The target is a DUF5675 domain-containing protein from Prevotella.

Target sequence: MTKIILKRIAKKKDYTIGCLYVDSNFVCNTLEDTDRGLKDTDNVLYVKAHKIFGKTAIPVGTYKIELTYSPKFKRVLPLLTNVKGFSGIRIHQGNFPTDTDGCILVGMNTFKGGVFRSEEKLNKLMELLKDKKDIEIEIK

Starting binder sequence: GEEDEPVEMDDSAIEDLTRSMRRNGMPESFVRFFRKNMGGVVFKNMKALARGMMRVMAKYLKKVKDPEDREKMRRFLEKNPAMAPLLKYLR

Co-folded model of the target and the binder:
Amino acid sequence: MTKIILKRIAKKKDYTIGCLYVDSNFVCNTLEDTDRGLKDTDNVLYVKAHKIFGKTAIPVGTYKIELTYSPKFKRVLPLLTNVKGFSGIRIHQGNFPTDTDGCILVGMNTFKGGVFRSEEKLNKLMELLKDKKDIEIEIK
Amino acid sequence: GEEDEPVEMDDSAIEDLTRSMRRNGMPESFVRFFRKNMGGVVFKNMKALARGMMRVMAKYLKKVKDPEDREKMRRFLEKNPAMAPLLKYLR
Repeated sequence: MTKIILKRIAKKKDYTIGCLYVDSNFVCNTLEDTDRGLKDTDNVLYVKAHKIFGKTAIPVGTYKIELTYSPKFKRVLPLLTNVKGFSGIRIHQGNFPTDTDGCILVGMNTFKGGVFRSEEKLNKLMELLKDKKDIEIEIK
Repeated sequence: GEEDEPVEMDDSAIEDLTRSMRRNGMPESFVRFFRKNMGGVVFKNMKALARGMMRVMAKYLKKVKDPEDREKMRRFLEKNPAMAPLLKYLR
């Protein structure tokens, strides 16, 4: 079991900054949309009623990850499964919150509201995950 | 930590950022200006890099005259509140 921890450390009005760990080793920061207090224990109708499309970070909780090909990004990327009220949630490259509709962006939080070297950190993450068969992410 | 180490705005970092800038509707005149002023610069740490980016953006905003380019920058800054203080340079 390979365990990814996403610790949300700064919850701002329009974006969320986190720290991403793989098996307890820090890898990078994350950038997500607004954290609206959603939990994976919430009813799915509650989640849908309280999210704003394209502007809401996914519920805190634990998700299985599958490494699947993304036609949009033309590469294999992590896909989070069974995310209540959301579909197509991946970890992928991007530098600003407007680069995603609820997905998790990776990089270094060197400036407010964004991340630096996103593709580099994504490639590092993928090297750590590429040969793993059982991957889980906990968001907290 | 890594935030205390020198950091270069190398070709990979510039391309990553400018691709995202174009995706978010920033004008080519800004992308060219940013690349010219930031490319290859080595900053003493991540904080210095962040300040450098803000200074370069502010410098561009003070100079840009093309109404379409100004409007594209305004729309970007309005959608990204962390950078909203820079809107003062477009008044």

All structures here are computer models, and the effects on binding are estimates drawn from them, untested by experiment.

Q: What happens when A50G removes a methyl group from the binder's third helix?

A: The predicted effect is strongly positive. The starting design has no reliably modelled position on the target, whereas this candidate settles into one, with G50 just grazing target T110 and F111. Glycine has no side chain to pack, so it probably helps by letting the helix approach that loop. This candidate becomes the reference.

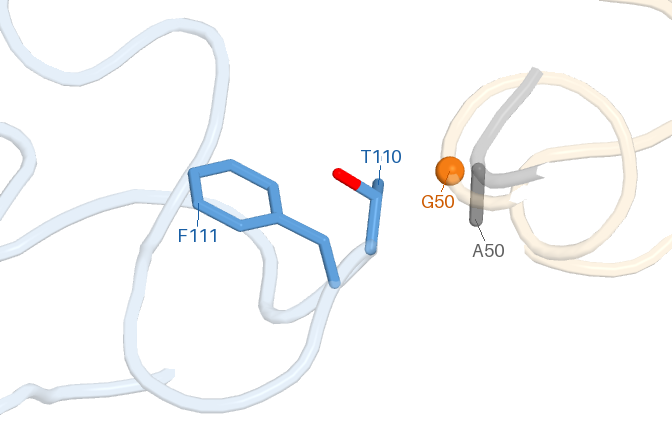
A50G beside target T110 and F111, with the old side chain in gray, the new residue in orange and target residues in blue. Here and below, any dashes link polar atoms that lie close in one sampled model; some don't hold up in repeat predictions, and the text doesn't count them.

Q: What does F30Y, which adds a hydroxyl in the second helix, do?

A: It is predicted to be neutral. Neither ring keeps a contact with the target. Elsewhere, binder L17 shifts from target F96 to F116, binder S20 gains a hydrogen bond to target N95, and binder E2 nears the similarly charged target E120, with little net effect. The reference stays.

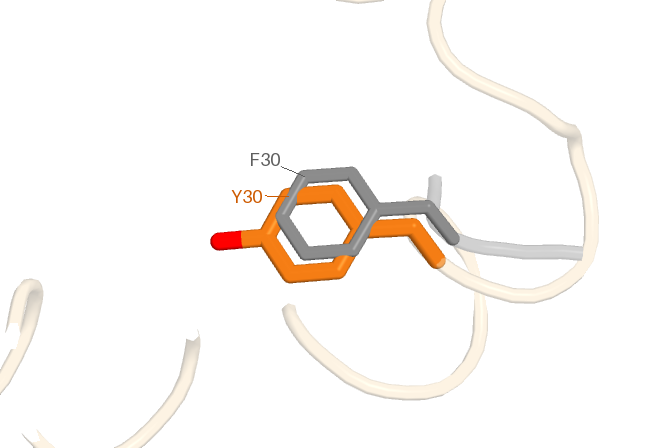
F30Y, with no target residue close enough to draw.

Q: How does a candidate combining E8L, S20G, M26G and L49M fare?

A: It is far inferior by the score, and its placement becomes uncertain. In the reference, binder E8 makes a backbone hydrogen bond to target R117, and binder S20 packs against target N95 and F96 while hydrogen bonding to D99. Binder M26 and L49 rest on target F96 and F116, respectively. The glycines remove two contacting side chains, a plausible cost, but no single change can be blamed. All four are dropped.

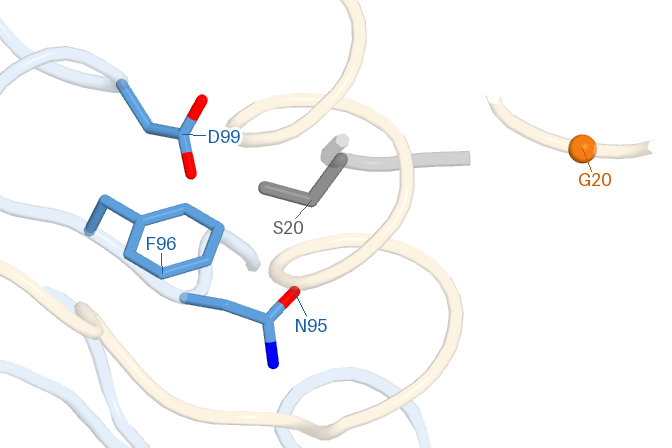
S20G near target N95, F96 and D99, with the candidate laid onto the reference's pose.

Q: What about L17N, in the first helix?

A: This change is predicted to weaken binding greatly. Binder L17 lies against target N95 and F96, and with asparagine the model finds no dependable arrangement. A polar amide is probably a poor substitute for leucine's hydrocarbon beside an aromatic ring. Leucine stays.

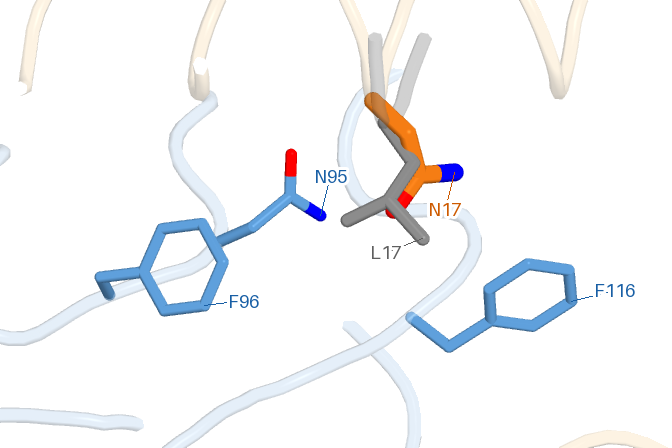
L17N with target N95, F96 and F116.

Q: And L49K, in the third helix?

A: It is expected to hurt badly. Binder L49 packs against target F116, while the lysine candidate cannot be placed with confidence. Burying a charge means stripping away its water, a price this hydrophobic contact seems unable to repay. The change is discarded.

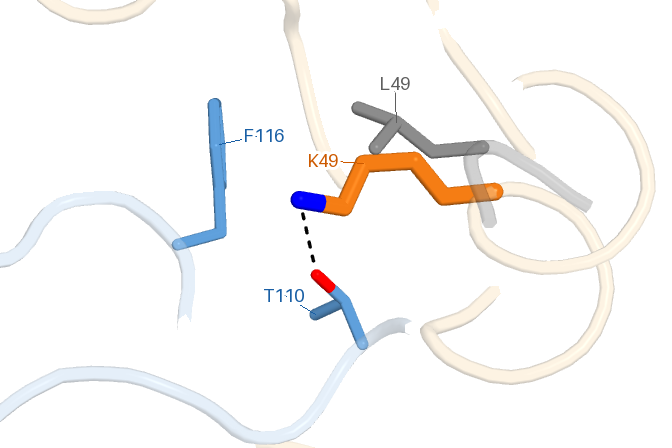
L49K with target T110 and F116.

Q: What follows from D10F, in the loop before the first helix?

A: The predicted effect is strongly negative. Binder D10 forms a salt bridge with target R117, whereas phenylalanine only brushes target E120. Binder E2 takes over the pairing with R117, but the backbone hydrogen bond from binder E8 disappears. The aspartate may therefore also hold the neighbouring strand in position, and it is retained.

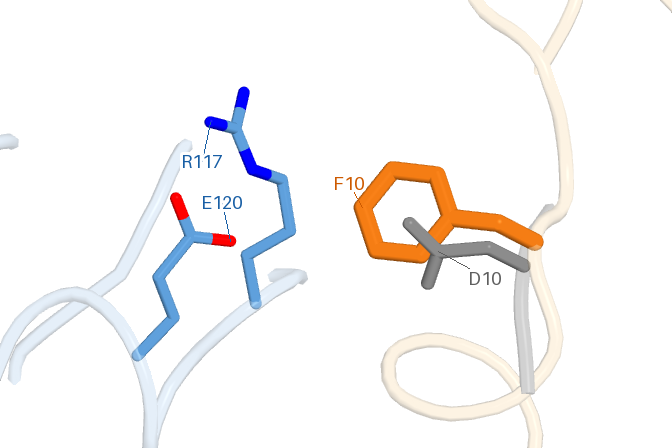
D10F with target R117 and E120.

Q: How does N80E, in the loop after the fourth helix, compare?

A: It is predicted to be highly deleterious. Binder N80 only skims target F96, P97 and T98, while glutamate hydrogen bonds to both the side chain and backbone of T98. Binder M46 also gains packing on target F116. However, binder M21 leaves target F96, and binder E2 approaches the acidic target E120. These contacts do not readily explain so large a drop, though an added negative charge near target D99 might contribute. The reference stands.

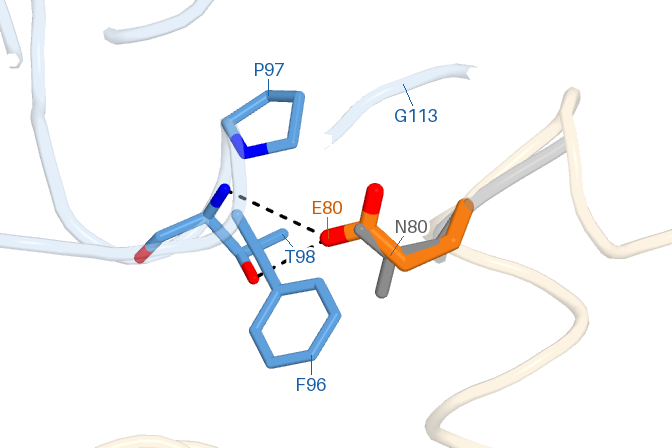
N80E with target F96, P97, T98 and G113.

Q: What if position 50 changes again, with G50R?

A: Binding is predicted to weaken sharply. Binder G50 sits just within reach of target T110 and F111, and with arginine the complex has no well-defined pose. Since the alanine design also lacks one, the likeliest reading is that there is too little room for a side chain. Glycine remains.

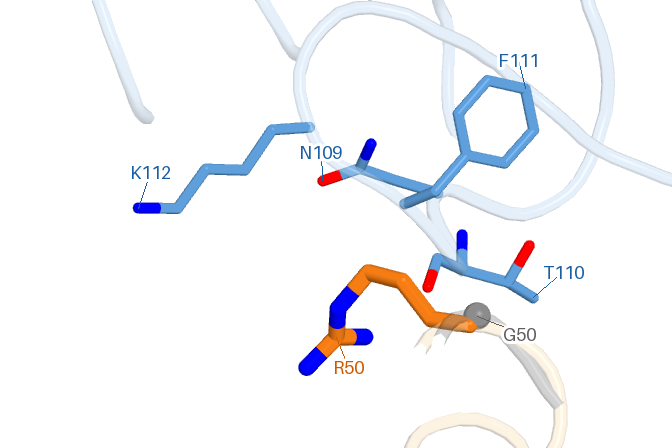
G50R near target N109, T110, F111 and K112, with the candidate laid onto the reference's pose.

Q: Does G39Q, at a loop glycine, make a difference?

A: The candidate is about level with the reference by the score. Neither residue holds a contact with the target, so this glycine, unlike binder G50, appears free to grow. The change is not adopted.

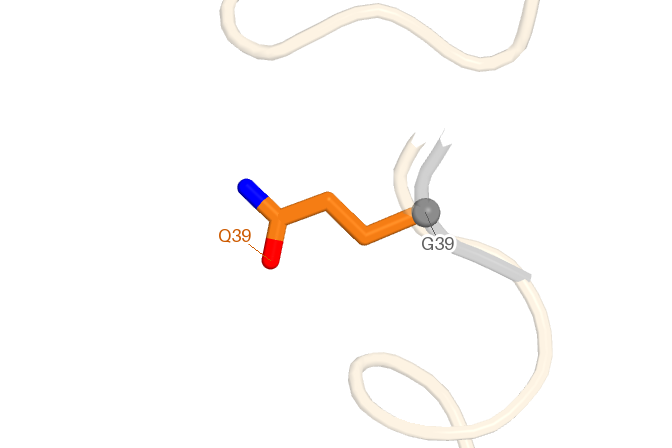
G39Q, with no target residue near enough to show.

Q: What comes of I14A, in the first helix?

A: It is predicted to be beneficial. Neither isoleucine nor alanine steadily touches the target, so contacts do not explain the gain. Alanine favors helices more than the beta-branched isoleucine does, and it may steady this one or let it sit differently within the binder. This candidate, carrying A50G and I14A, is the new reference.

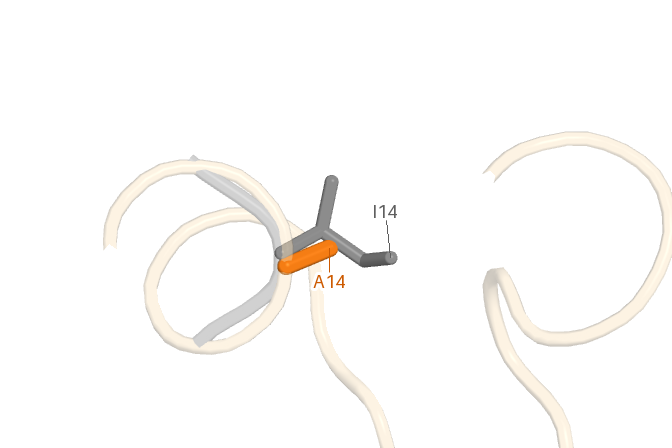
I14A, with no target residue within drawing range.

Q: How about K59R, in the third helix?

A: The predicted effect is negligible. One long, positive side chain replaces another, and neither has a lasting partner on the target. The reference keeps its lysine.

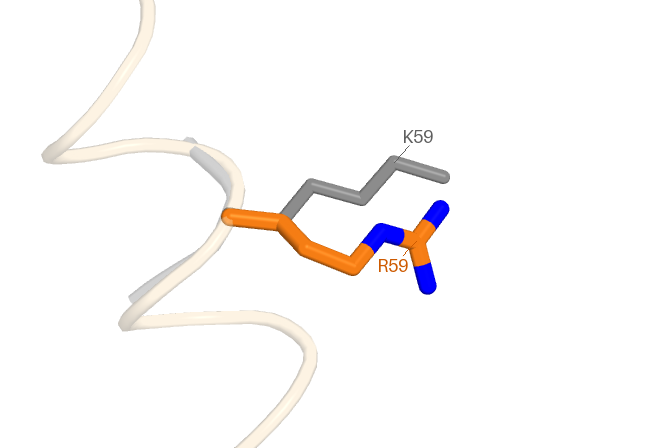
K59R, with no target residue close enough to draw.

Q: What does the charge reversal R19E do in the first helix?

A: It is expected to hurt severely. Binder R19 forms a salt bridge with target E119, whereas glutamate makes no steady contact, and binder M26 also slips off target F96. The change probably both removes an attraction and introduces a repulsion. Arginine stays.

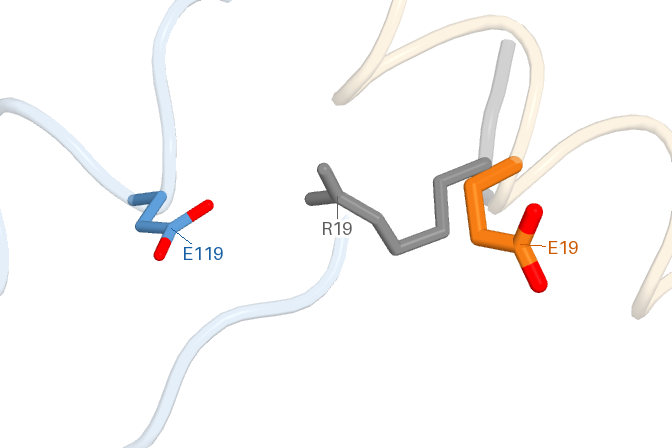
R19E with target E119.

Q: What is the effect of M21F, in the same helix?

A: This candidate is inferior by the score. Both methionine and phenylalanine pack against target F96, but with the ring in place, binder M26 loses that contact and binder L17 moves from F96 to F116. The rigid ring may crowd its neighbours, at a cost that depends on how they are arranged. The change is set aside.

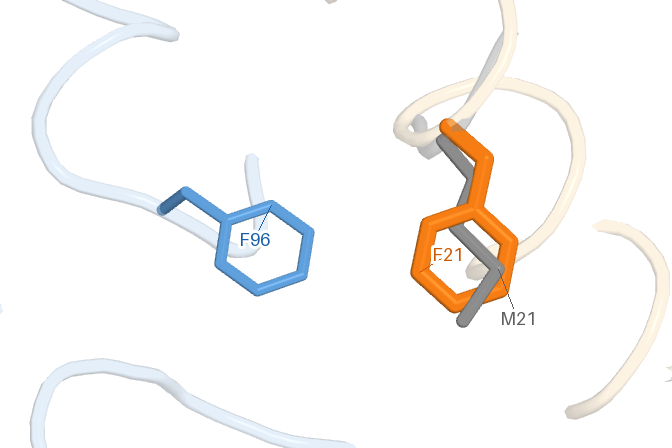
M21F with target F96.

Q: Where does K79M, in the fourth helix, leave the design?

A: It is predicted to be neutral. Lysine and methionine alike make only glancing contact with target T98, so the charge seems to matter little at this edge of the interface. The reference is unchanged.

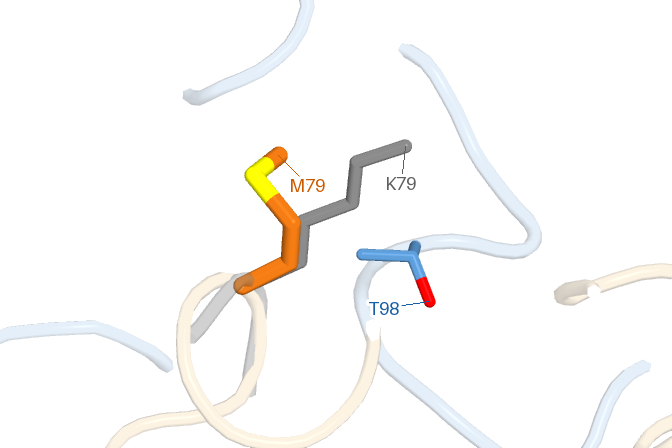
K79M with target T98.

Q: And D16S, back in the first helix?

A: It is predicted to weaken binding substantially. Binder D16 hydrogen bonds to the backbone of target S118 and packs against E119, despite their matching charges. Serine barely reaches target N95 and E119, and binder S20 loses its packing on target F96. A carboxylate is a good partner for backbone NH groups at the start of a helix, as here on the target, and that probably outweighs the repulsion. Aspartate is kept.

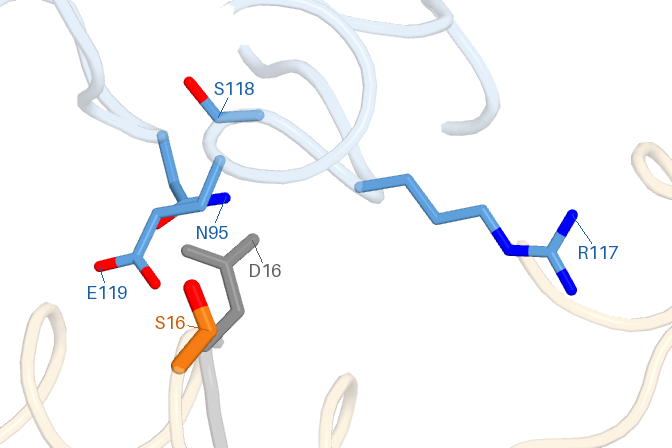
D16S with target N95, R117, S118 and E119.

Q: What happens with an uncharged residue at position 19, as in R19L?

A: The predicted effect is negative, though milder than that of R19E. Leucine gives up the salt bridge to target E119 and finds no replacement contact. Together, the two candidates suggest that losing the positive charge is costly and reversing it costs more. Binder R19 remains.

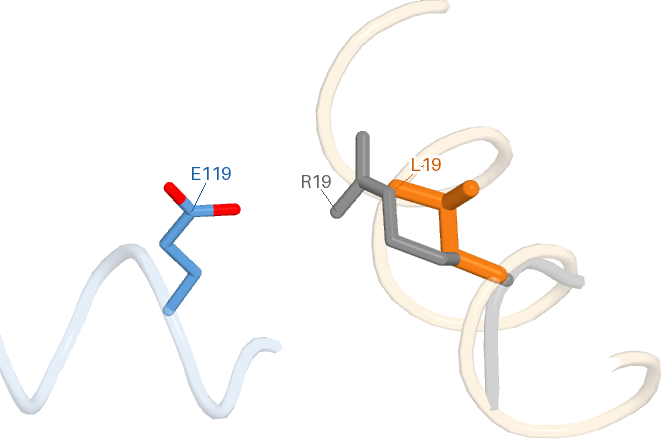
R19L with target E119.

Q: How do E5R, S12A, T18V and F30Y perform together?

A: The candidate is superior by the score. None of these positions, in the opening loop and first two helices, steadily contacts the target before or after. Binder D16 gains packing on target S118, binder L17 moves from target F96 to F116, and binder M21 loosens its contact with F96. The effect is presumably indirect. F30Y alone is neutral in an earlier reference, and no single change can be credited here. All four enter the new reference.

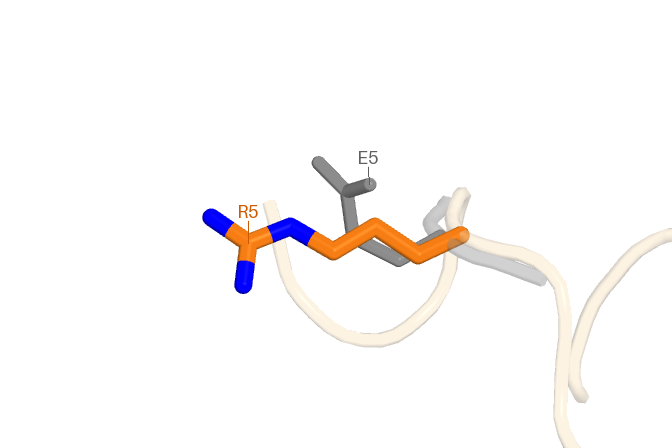
E5R, with no target residue near enough to show.

Q: What does M21F do in this new setting?

A: This time it is predicted to be neutral. Methionine now only grazes target F96, while phenylalanine packs against it, again at the expense of binder M26. Binder L17 has already left F96, so the ring may have less to disturb and simply trade one contact for another. The reference keeps methionine.

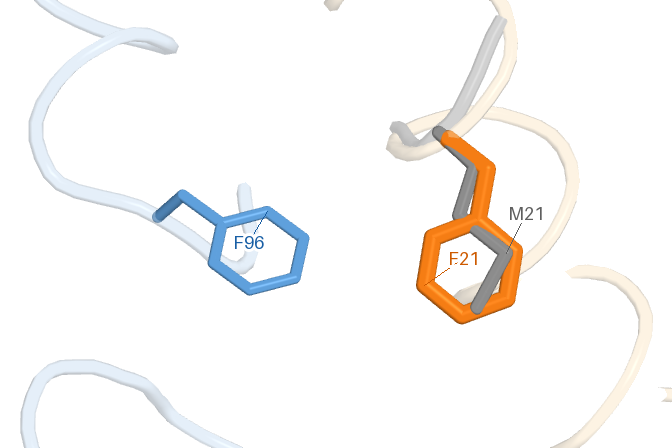
M21F in the updated reference, with target F96.

Q: What about R91Q, at the binder's C-terminus?

A: It is expected neither to help nor to hurt. Neither side chain maintains contact with the target, which is consistent with this charge being dispensable. The change is not carried forward.

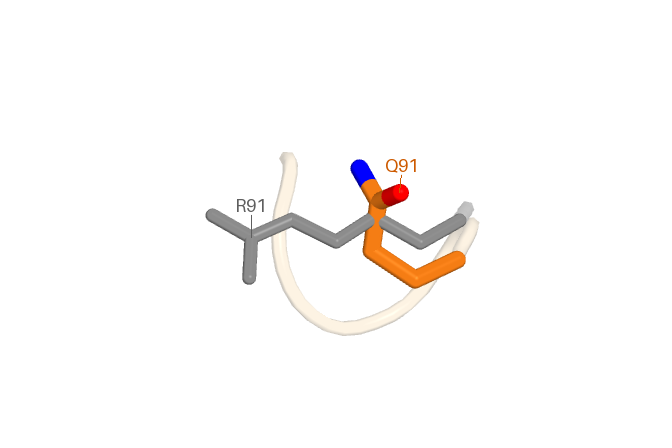
R91Q, with no target residue within drawing range.

The best design overall carries A50G, I14A, E5R, S12A, T18V and F30Y. It is far superior to the start by the score, and its interface is modelled with confidence.

Final binder sequence: GEEDRPVEMDDAAAEDLVRSMRRNGMPESYVRFFRKNMGGVVFKNMKALGRGMMRVMAKYLKKVKDPEDREKMRRFLEKNPAMAPLLKYLR

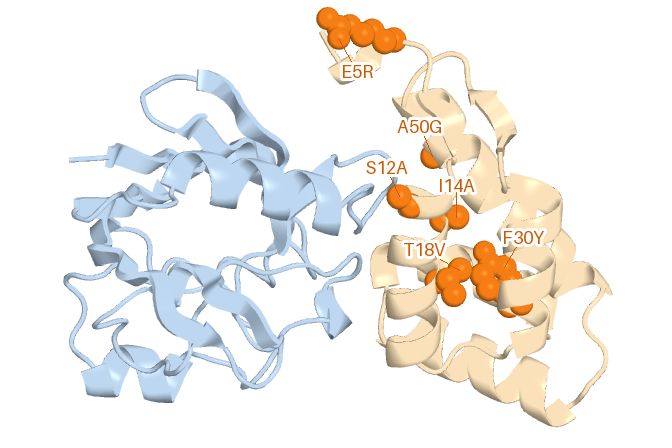
The final complex, with the target in pale blue, the binder in pale orange and side chains that differ from the start as orange spheres.

The predictions favor a binder that covers the target's exposed phenylalanines with hydrophobic side chains. Target F116 is met by binder V7, M9, A13, L17 and L49, target F111 by binder M53 and M54, and target F96 by binder M26, F76 and M83, together with S20. Beside target T110 and F111, glycine is the favored residue tried at binder position 50, apparently because it leaves room.

Around this packing, the models favor matched polar partners: binder D10 for target R117, binder R19 for target E119, and binder D16 for the backbone of target S118 and E119. Binder S20, R23 and N24 also engage target D99, though none is tested alone.

The predictions argue against asparagine at binder position 17, lysine at 49, glutamate at 80 and the loss of the charged side chains at 10, 16 or 19. Extra hydrogen bonds do not guarantee a predicted gain, and positions with no steady target contact, such as binder 14, can still provide one.